# Designing a nanobody against ribosomal protein bS6, one substitution at a time

The target is bS6, a protein of the small ribosomal subunit, here from Erysipelotrichaceae. The binder is a nanobody, a single antibody domain that usually grips its target through three loops, CDR1, CDR2 and CDR3. Everything below, structures and outcomes alike, is computed; no assay stands behind it.

Target sequence: MNKYELMYIVNVNLDDAETAETIERMHAILTDNGATIDKVDEWGLREFAYEINFQKQGYYVVTTFTSGPEAVSEFRRLARINKRLVRHMIVRLDREN

Starting nanobody sequence: EVQLVESGGGLVQPGGSLRLSCAASGRTSSFGIMGWYRQAPGKGRELVAGILSGMDITGYADSVKGRFTISRDNAKNTLYLQMNSLRPEDTAVYYCAFSDGAGVSNSEKSFKYWGQGTLVTVSS

Co-folded model of the target and the binder:
């Protein structure tokens, strides 16, 4: 079991209910495949600093979870084909600081 | 608790280059919004560059676009600002800032952690 941090970006064109459904479904992929959700930090809709234009708008979610490799693999597979997700990234936390 | 310490400021001639560093310590997630602000004498603080760490999404103020590059070294937990083609109007105290995602405002108030600043002077 390893600890992971995941960020994913939900399409800005979704309403609040669709966004909540998408978040629930993405986290269910993890838990259905043996992950434990340690923390969810919804950053929400992001249009960073009016003087700085980040290239990606969307609803940003950061999820910390603990799992084996199966949950990570299945999340990546389904996230790639989910048209509600703009982008995702999973980082493995191999050791304590 | 996150602590931020800037370094690399100094005196440089117009057209020169400097590299600012921001060493972060304490708990930091793989994802966060880090940025460089600057404050020139007698002026308000302005956001210069930002990075969404972990995803390599960057942004720049129009005044520095093409001249400044923000980057992060995850292994060293260090944020950098490479400043090229410096101009006298770039003279300012430069601050490193970090947000762990609390708040959705695009104002400087959304940055929870700040360094003490490093002075950059561009003068002949």
């Amino acid at each position: 079991m390893n600890k992971y941090e995941l960020m994913y970006i939900v399409n800005v064109n979704l309403d609040d209910a669709e966004t909540a459904e998408t978040i629930e479904r993405m986290h269910a992929i993890l838990t259905d495949n043996g992950a434990t959700i340690d923390k969810v930090d919804e950053w929400g809709l992001r249009e960073f600093a009016y003087e700085i234009n980040f290239q990606k708008q969307g609803y940003y979610v950061v999820t910390t979870f603990t799992s084996g490799p199966e949950a990570v693999s299945e999340f990546r597979r389904l996230a790639r084909i989910n048209k509600r997700l703009v982008r995702h990234m999973i980082v493995r936390l191999d050791r304590e600081n | 608790e996150v602590q931020l310490v800037e370094s690399g400021g100094g005196l440089v001639q117009p057209g020169g280059s400097l590299r600012l560093s921001c060493a972060a310590s304490g708990r930091t997630s793989s994802f966060g919004i880090m940025g460089w602000y600057r404050q020139a004498p007698g002026k308000g603080r302005e956001l210069v560059a930002g990075i969404l760490s972990g995803m390599d999404i960057t942004g720049y103020a129009d005044s520095v676009k093409g001249r400044f590059t923000i980057s992060r070294d995850n292994a060293k937990n260090t944020l950098y600002l490479q400043m090229n083609s410096l101009r006298p109007e770039d003279t300012a105290v430069y601050y490193c800032a970090f947000s762990d995602g609390a708040g959705v405002s695009n104002s400087e108030k959304s940055f929870k952690y700040w360094g003490q600043g490093t002075l950059v002077t561009v003068s002949s």

Both chains are numbered sequentially from their first residue, so the nanobody numbers do not follow an antibody scheme.

## What does the starting interface look like?

The target offers a largely greasy surface with charges around it. Target residues L6, M7, I9, W43, F48, I52, F54, Y60, V62, M89 and V91 supply the nonpolar and aromatic contacts, while E5, E47, K56 and R87 bring charge.

In the binder's CDR1, S30 hydrogen-bonds to target E5 through both its backbone and its side chain, F31 sits among E5, L6, M7, W43, V62 and M89, and I33 rests against W43 and F48. In CDR2, L52 meets M7, W43 and Y60, M55 covers M7, I9, R87, H88 and M89, and I57 lies on F54 and K56. Framework residue L47 adds a contact with I52. In CDR3, N106 reaches E47 and F48.

Each candidate below is compared with the current lead, which at first is the starting design.

## G59I

What happens when a bulky, branched side chain replaces a residue that has none? G59, in the binder's CDR2, only grazes target residues I52, N53 and F54. The substitution puts isoleucine there.

Prediction: binding is reduced, and the starting design remains the current lead. The model gives no reliable placement for this variant, so its contacts cannot be read. One plausible reason is that isoleucine needs more room than this close-set spot allows.

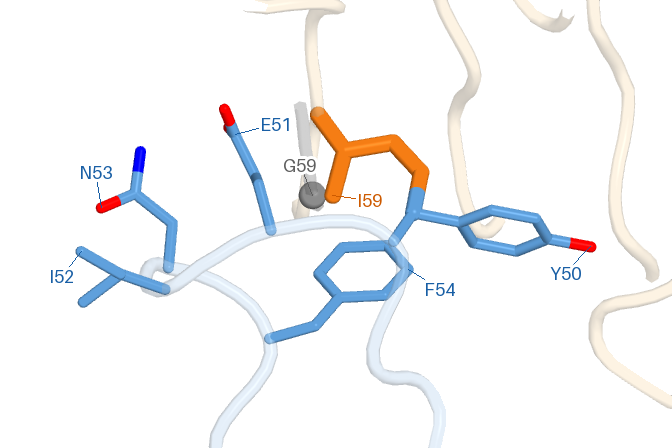
Close-up of G59I, with the old side chain in gray, the new one in orange and target residues Y50, E51, I52, N53 and F54 in blue. Only one of the repeated predictions is pictured each time, with dashes for its possible hydrogen bonds; only those that persist from model to model count as bonds in the text.

## N106W

Can a large aromatic side chain stand in for a polar one in CDR3? The side chain of binder N106 hydrogen-bonds to the backbone of target E47 and also lies against E47 and F48. The substitution is tryptophan.

Prediction: the modelled interface improves, and N106W becomes the current lead. The hydrogen bond to E47 is gone, but W106 now rests on target F48 and F54. Elsewhere, I57 gains contact with R87 and I33 loses its contact with F48. The likely reason is that a broad aromatic ring suits this aromatic part of the target better than a small polar group does.

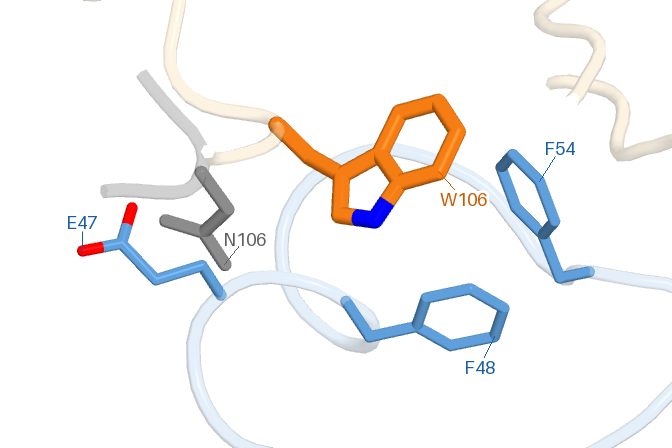
Close-up of N106W, the old binder laid onto the new pose, with target residues E47, F48 and F54.

## R27N

Does a residue that touches nothing on the target still matter? R27, at the start of the binder's CDR1, has no lasting contact with bS6. The substitution swaps its long, positively charged side chain for the short, neutral one of asparagine.

Prediction: the candidate is expected to bind more weakly, so N106W stays in the lead. N27 makes no lasting contact either, and the contacts therefore do not explain the result. Loss of positive charge near an acidic residue such as E5 may contribute, but that is only a guess.

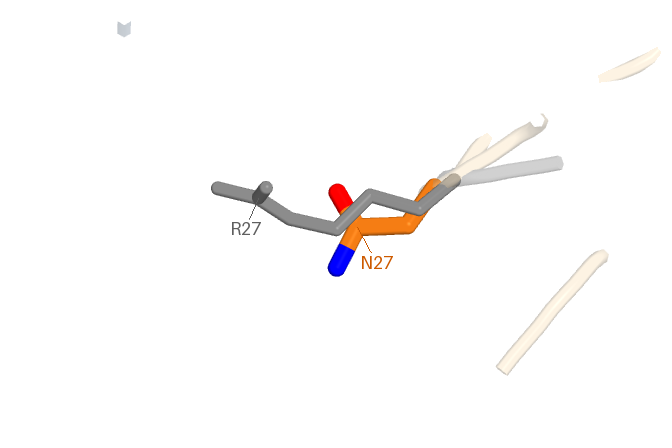
Close-up of R27N, the old binder laid onto the new pose, with no target residue close enough to be drawn.

## G50V

Is there space for a modest nonpolar side chain at the base of CDR2? Binder G50 lightly touches target I52 and F54. The substitution adds the small, branched side chain of valine.

Prediction: binding is essentially unchanged, and the current lead is kept. V50 does settle against target F54, and S29 picks up a hydrogen bond to E5. These additions bring no computed advantage, and the contacts do not show what offsets them.

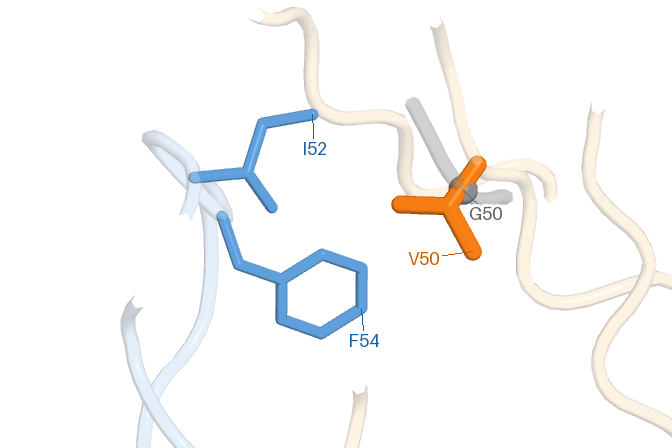
Close-up of G50V, with target residues I52 and F54.

## S107R

Could a positive charge in CDR3 find an acidic partner? Binder S107 sits at the edge of the interface, just brushing target E51. The substitution is arginine, which is long and positively charged.

Prediction: affinity decreases, and the lead does not change. R107 forms no lasting contact with the target, not even with E51. S29 gains a hydrogen bond to E5, while S30 no longer lies against that residue. The likely cost is a large, charged side chain that goes unpaired.

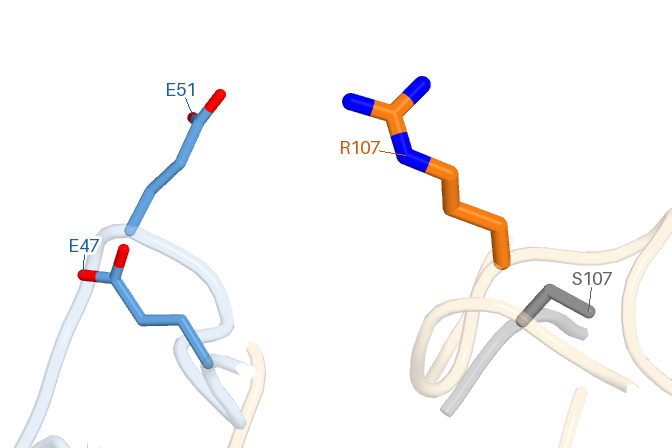
Close-up of S107R, with target residues E47 and E51.

## F31Y

What does a single added hydroxyl do to the central aromatic residue of CDR1? In the current lead, binder F31 is packed among target E5, L6, M7 and M89. Tyrosine keeps the ring and adds one polar group.

Prediction: the substitution is computed to be strongly unfavorable, and it is not carried forward. No dependable placement comes out of the model, so the new contacts are unknown. The surroundings are mostly nonpolar, which suggests that the hydroxyl is poorly accommodated there.

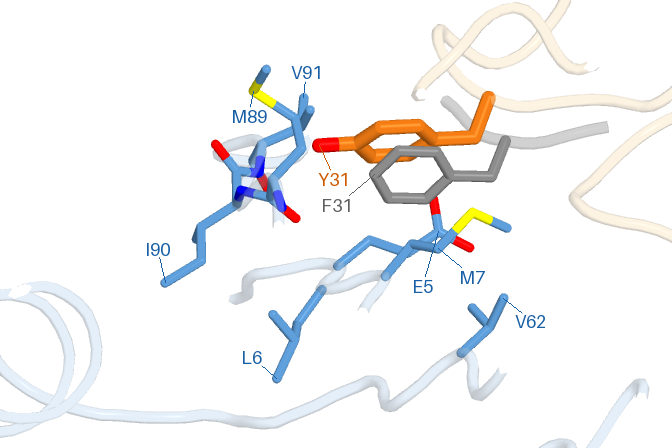
Close-up of F31Y, the variant laid onto the earlier design's pose, with target residues E5, L6, M7, V62, M89, I90 and V91.

## G103N

Would a small polar side chain near the tip of CDR3 find something to hold? Binder G103 has no lasting contact with the target. The substitution is asparagine.

Prediction: binding is reduced, and the current lead stands. N103 only skims target E42, while I57 loses its contact with R87. A likely explanation is that the new side chain gains too little to repay the flexibility and compactness of glycine.

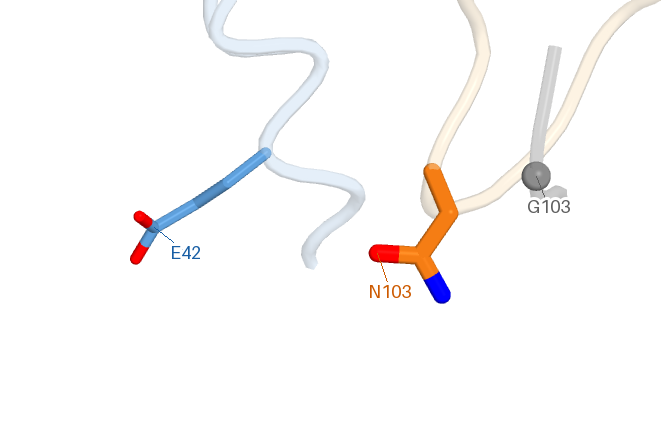
Close-up of G103N, with target residue E42.

## V104P

How does CDR3 respond to a stiffer residue? Binder V104 lies against target W43. The substitution is proline, which is also nonpolar but has a ring that restricts the backbone.

Prediction: the candidate is predicted to bind more tightly, and N106W/V104P is the new lead. P104 itself makes only slight contact with target L45 in this model. Elsewhere, S29 gains a hydrogen bond to E5 and L52 reaches F54, though S30 no longer lies against E5. Since direct contact at position 104 does not grow, a more rigid loop is a reasonable inference for the gain.

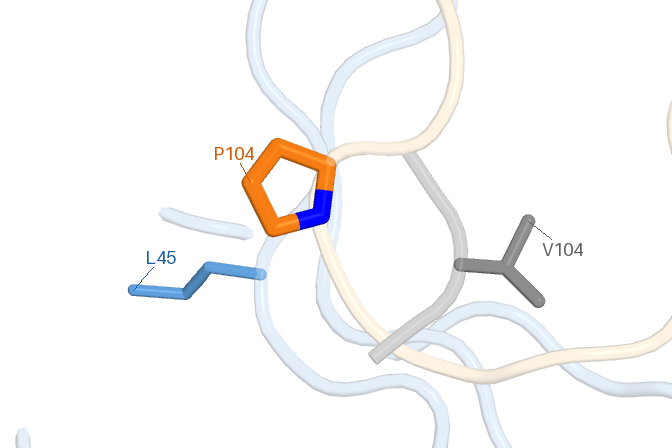
Close-up of V104P, the old binder laid onto the new pose, with target residue L45.

## G32I

Can CDR1 take another greasy side chain right beside F31? Binder G32 touches target W43 only faintly. The substitution is isoleucine.

Prediction: the modelled interface deteriorates, leaving the lead as it was. I32 makes no lasting contact of its own, and its neighbors lose some: S29 its hydrogen bond to E5, F31 its contact with V62, and L52 its contact with F54. The added bulk probably disturbs a loop that relies on a small residue here.

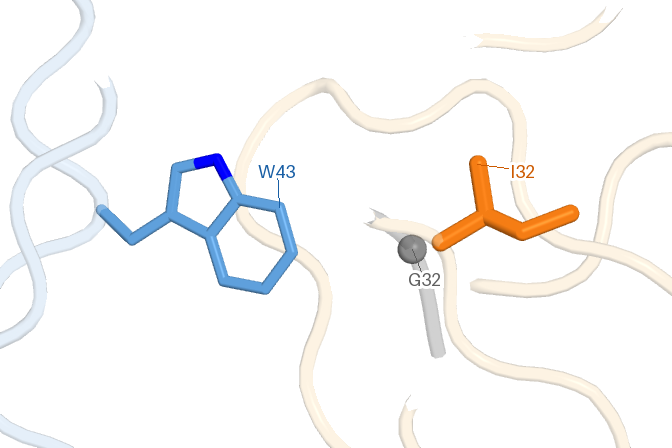
Close-up of G32I, with target residue W43.

## G54F

Would a large aromatic ring next to M55 add useful surface? Binder G54, in CDR2, makes slight contact with target M89. The substitution is phenylalanine.

Prediction: affinity decreases sharply, and the candidate is set aside. F54 of the binder touches target M89 no more than glycine did. F31 gains V91, and T58 forms a backbone-to-backbone hydrogen bond with Q55, but S29 loses E5, F31 loses V62 and L52 loses the target's own F54. The ring seems to add size without adding contact.

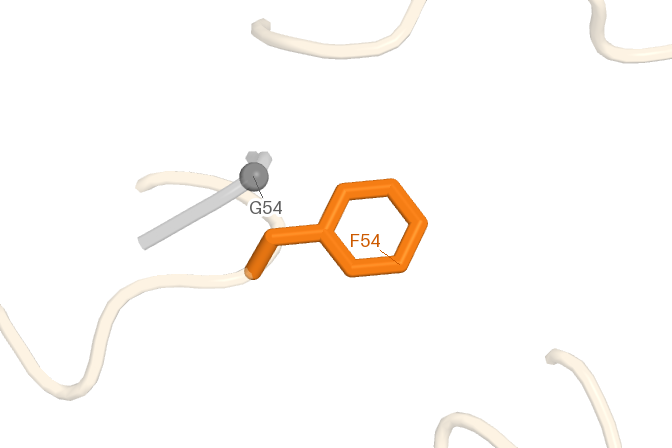
Close-up of G54F, with no target residue close enough to be drawn.

## S30V

Is the side-chain hydroxyl of S30 needed? In the current lead, binder S30 hydrogen-bonds to target E5 through both backbone and side chain, and lies against V91. Valine cannot make the side-chain bond.

Prediction: binding is improved, and N106W/V104P/S30V takes over as the current lead. V30 keeps the backbone hydrogen bond to E5 and the contact with V91. A nonpolar side chain probably suits its valine neighbor better, at a position where the backbone still satisfies E5.

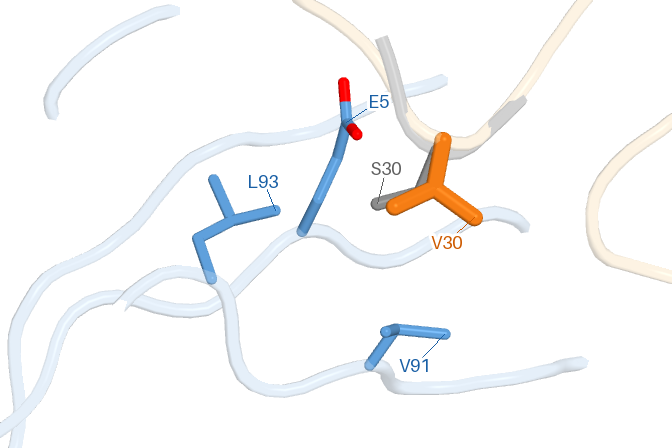
Close-up of S30V, with target residues E5, V91 and L93.

## S29Y

Could a bigger side chain that still carries a hydroxyl do the work of S29? Binder S29 hydrogen-bonds to target E5. The substitution is tyrosine.

Prediction: the candidate is expected to bind far more weakly, and the lead is retained. Y29 has only a passing contact with E5, and the hydrogen bond is gone. F31 also loses W43 and V62, and I57 loses R87. The likely problem is size, with the larger ring disturbing the neighboring F31.

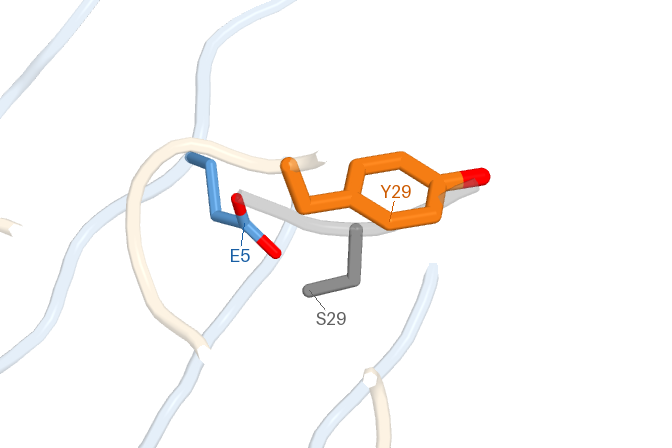
Close-up of S29Y, with target residue E5.

## L52T

Does the middle of CDR2 need to be greasy? Binder L52 is surrounded by target M7, W43, F54 and Y60. Threonine is smaller and partly polar.

Prediction: a large loss of binding is computed, so leucine stays. The variant has no trustworthy modelled placement, and its contacts are left open. The probable reason is that threonine fills less of this nonpolar, aromatic pocket and brings a hydroxyl into it.

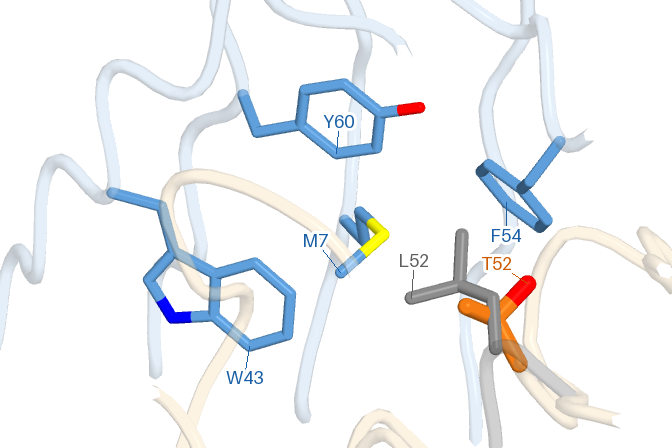
Close-up of L52T, the variant laid onto the earlier design's pose, with target residues M7, W43, F54 and Y60.

## P104L

Is any nonpolar residue good enough at position 104? Binder P104 now lies against target W43. Leucine is greasy too, but it lacks proline's ring.

Prediction: the substitution is unfavorable, and P104 is kept. L104 forms a backbone hydrogen bond to target R46 but loses W43, and G101 gives up its own backbone hydrogen bond to W43. This fits the idea that proline's stiffness, and not greasiness alone, helps hold CDR3 in place.

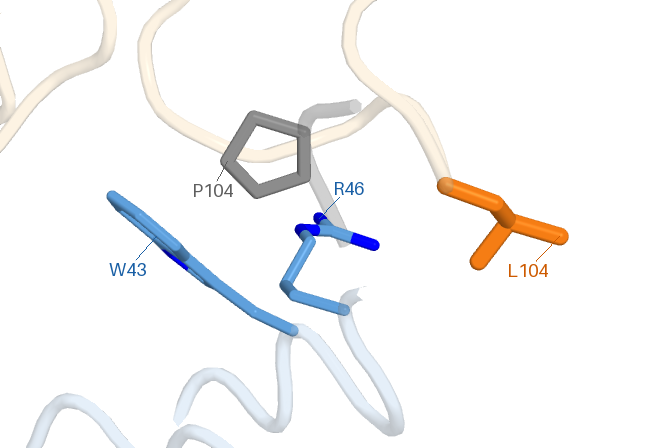
Close-up of P104L, the old binder laid onto the new pose, with target residues W43 and R46.

## F31R

Can charge attraction replace the aromatic contact at the center of CDR1? Binder F31 is in contact with target E5, L6, M7, W43, V62 and M89. Arginine is long and positively charged, and acidic E5 and D41 are nearby.

Prediction: binding is reduced by a wide margin, and the lead holds. R31 does form salt bridges with E5 and D41, yet it also sits near the like-charged K39, and the whole pose shifts. V30 gains E5, M7 and M89, while L52 loses W43 and F54, and Y60 loses its backbone-to-backbone hydrogen bond with I52. The new salt bridges apparently do not make up for the lost nonpolar packing.

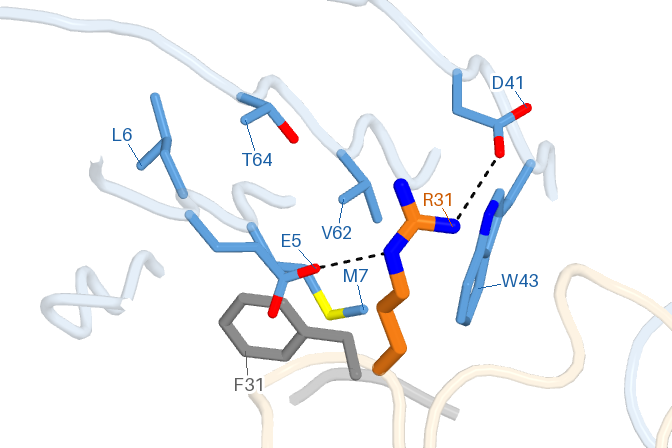
Close-up of F31R, with target residues E5, L6, M7, D41, W43, V62 and T64.

## S105K

What does a positive charge do between P104 and W106? Binder S105 lightly touches target L45 and E47. The substitution is lysine.

Prediction: affinity falls steeply, and S105 remains. K105 makes only faint contact with target Y50 and no salt bridge with E47. I33 gains W43 and W106 gains F48, but L52 loses F54, and the backbone hydrogen bonds from Y60 to N53 and from G101 to W43 disappear. An unpaired charge on a long side chain is the likely burden.

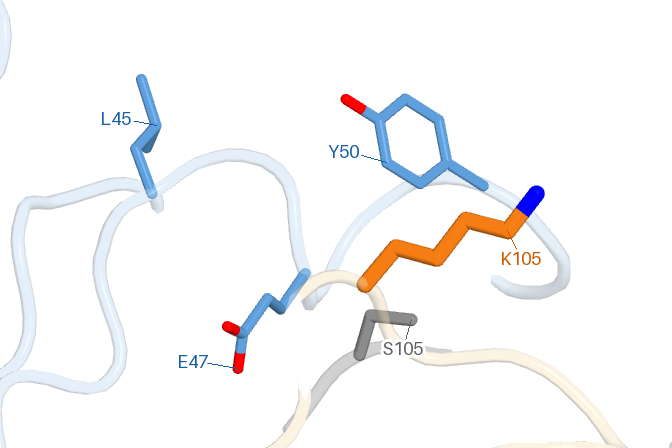
Close-up of S105K, with target residues L45, E47 and Y50.

## S29R

If S29 already bonds to an acidic residue, would a full positive charge hold it better? Binder S29 hydrogen-bonds to target E5. The substitution is arginine.

Prediction: the modelled interface deteriorates badly, and S29 is kept. R29 forms salt bridges with E5 and D41, but it comes close to K39, which carries the same charge. P104 gains a backbone hydrogen bond to R46, while F31 loses W43 and V62. As with tyrosine here, a large side chain appears to cost F31 more than the new contacts return.

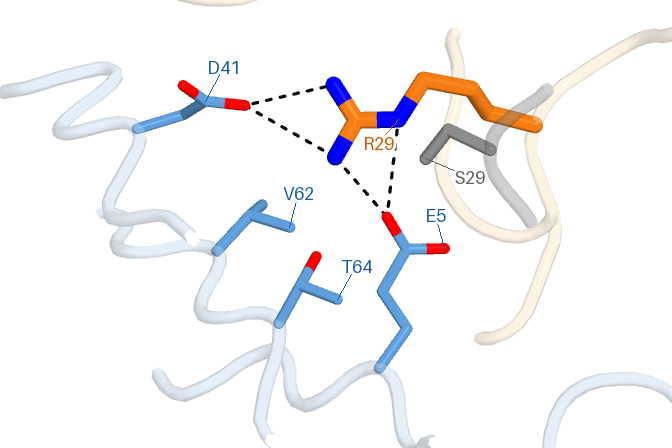
Close-up of S29R, with target residues E5, D41, V62 and T64.

## G103R

Can a longer, charged side chain at the tip of CDR3 make use of E42? Binder G103 lies close to target E42, W43 and L45 without firm contact. The substitution is arginine.

Prediction: the candidate is computed to bind much more weakly, and glycine stays. R103 has only light contact with E42, W43 and R46, and the backbone hydrogen bond from G101 to W43 is lost. Closeness to the like-charged R46 may be part of the cause.

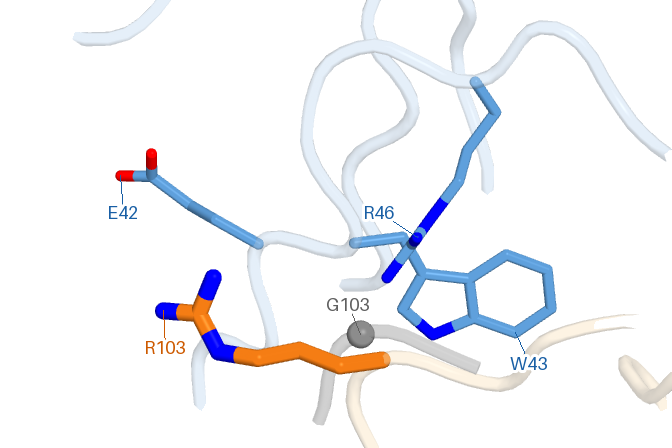
Close-up of G103R, with target residues E42, W43 and R46.

## Which design leads overall?

The best design carries S30V/V104P/N106W, and its predicted binding is far better than that of the starting nanobody. Confidence in its modelled interface is moderate.

Final nanobody sequence: EVQLVESGGGLVQPGGSLRLSCAASGRTSVFGIMGWYRQAPGKGRELVAGILSGMDITGYADSVKGRFTISRDNAKNTLYLQMNSLRPEDTAVYYCAFSDGAGPSWSEKSFKYWGQGTLVTVSS

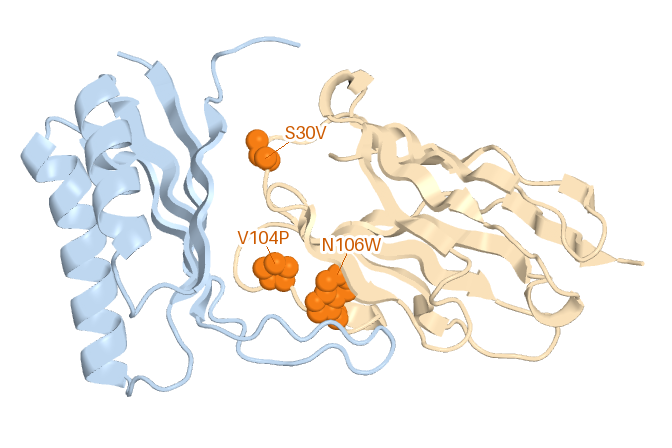
The whole final complex, with the target in pale blue, the binder in pale orange, and the side chains that differ from the start shown as orange spheres.

## What does this target want from a binder?

The predictions favor a greasy core. Binder F31 and L52 carry much of it, set among target M7, W43 and their neighbors. At position 31 the model favors phenylalanine over both tyrosine and arginine, and at position 52 leucine over threonine. M55 and I57 extend this surface over M89, R87 and F54, though neither was varied.

At the edge of CDR1, a small side chain that can hydrogen-bond to E5 is favored at position 29. Next to it, valine is preferred over serine at position 30, where the backbone already reaches E5.

In CDR3, the predictions favor tryptophan at 106, against the target's aromatic and nonpolar residues, and proline at 104, probably for its stiffness. Glycine is best left at 103, where both asparagine and arginine are unfavorable. It is also preferred at 32, 54 and 59 over the one bulky residue tried at each, whereas position 50 tolerates valine without benefit.

The main thing to avoid is chasing the target's acidic residues with long, positively charged side chains. Arginine at 29, 31, 103 and 107 and lysine at 105 all lower predicted binding, even where salt bridges form. That is no rule against positive charge everywhere, since replacing R27 with asparagine is unfavorable too, for reasons the contacts leave unexplained.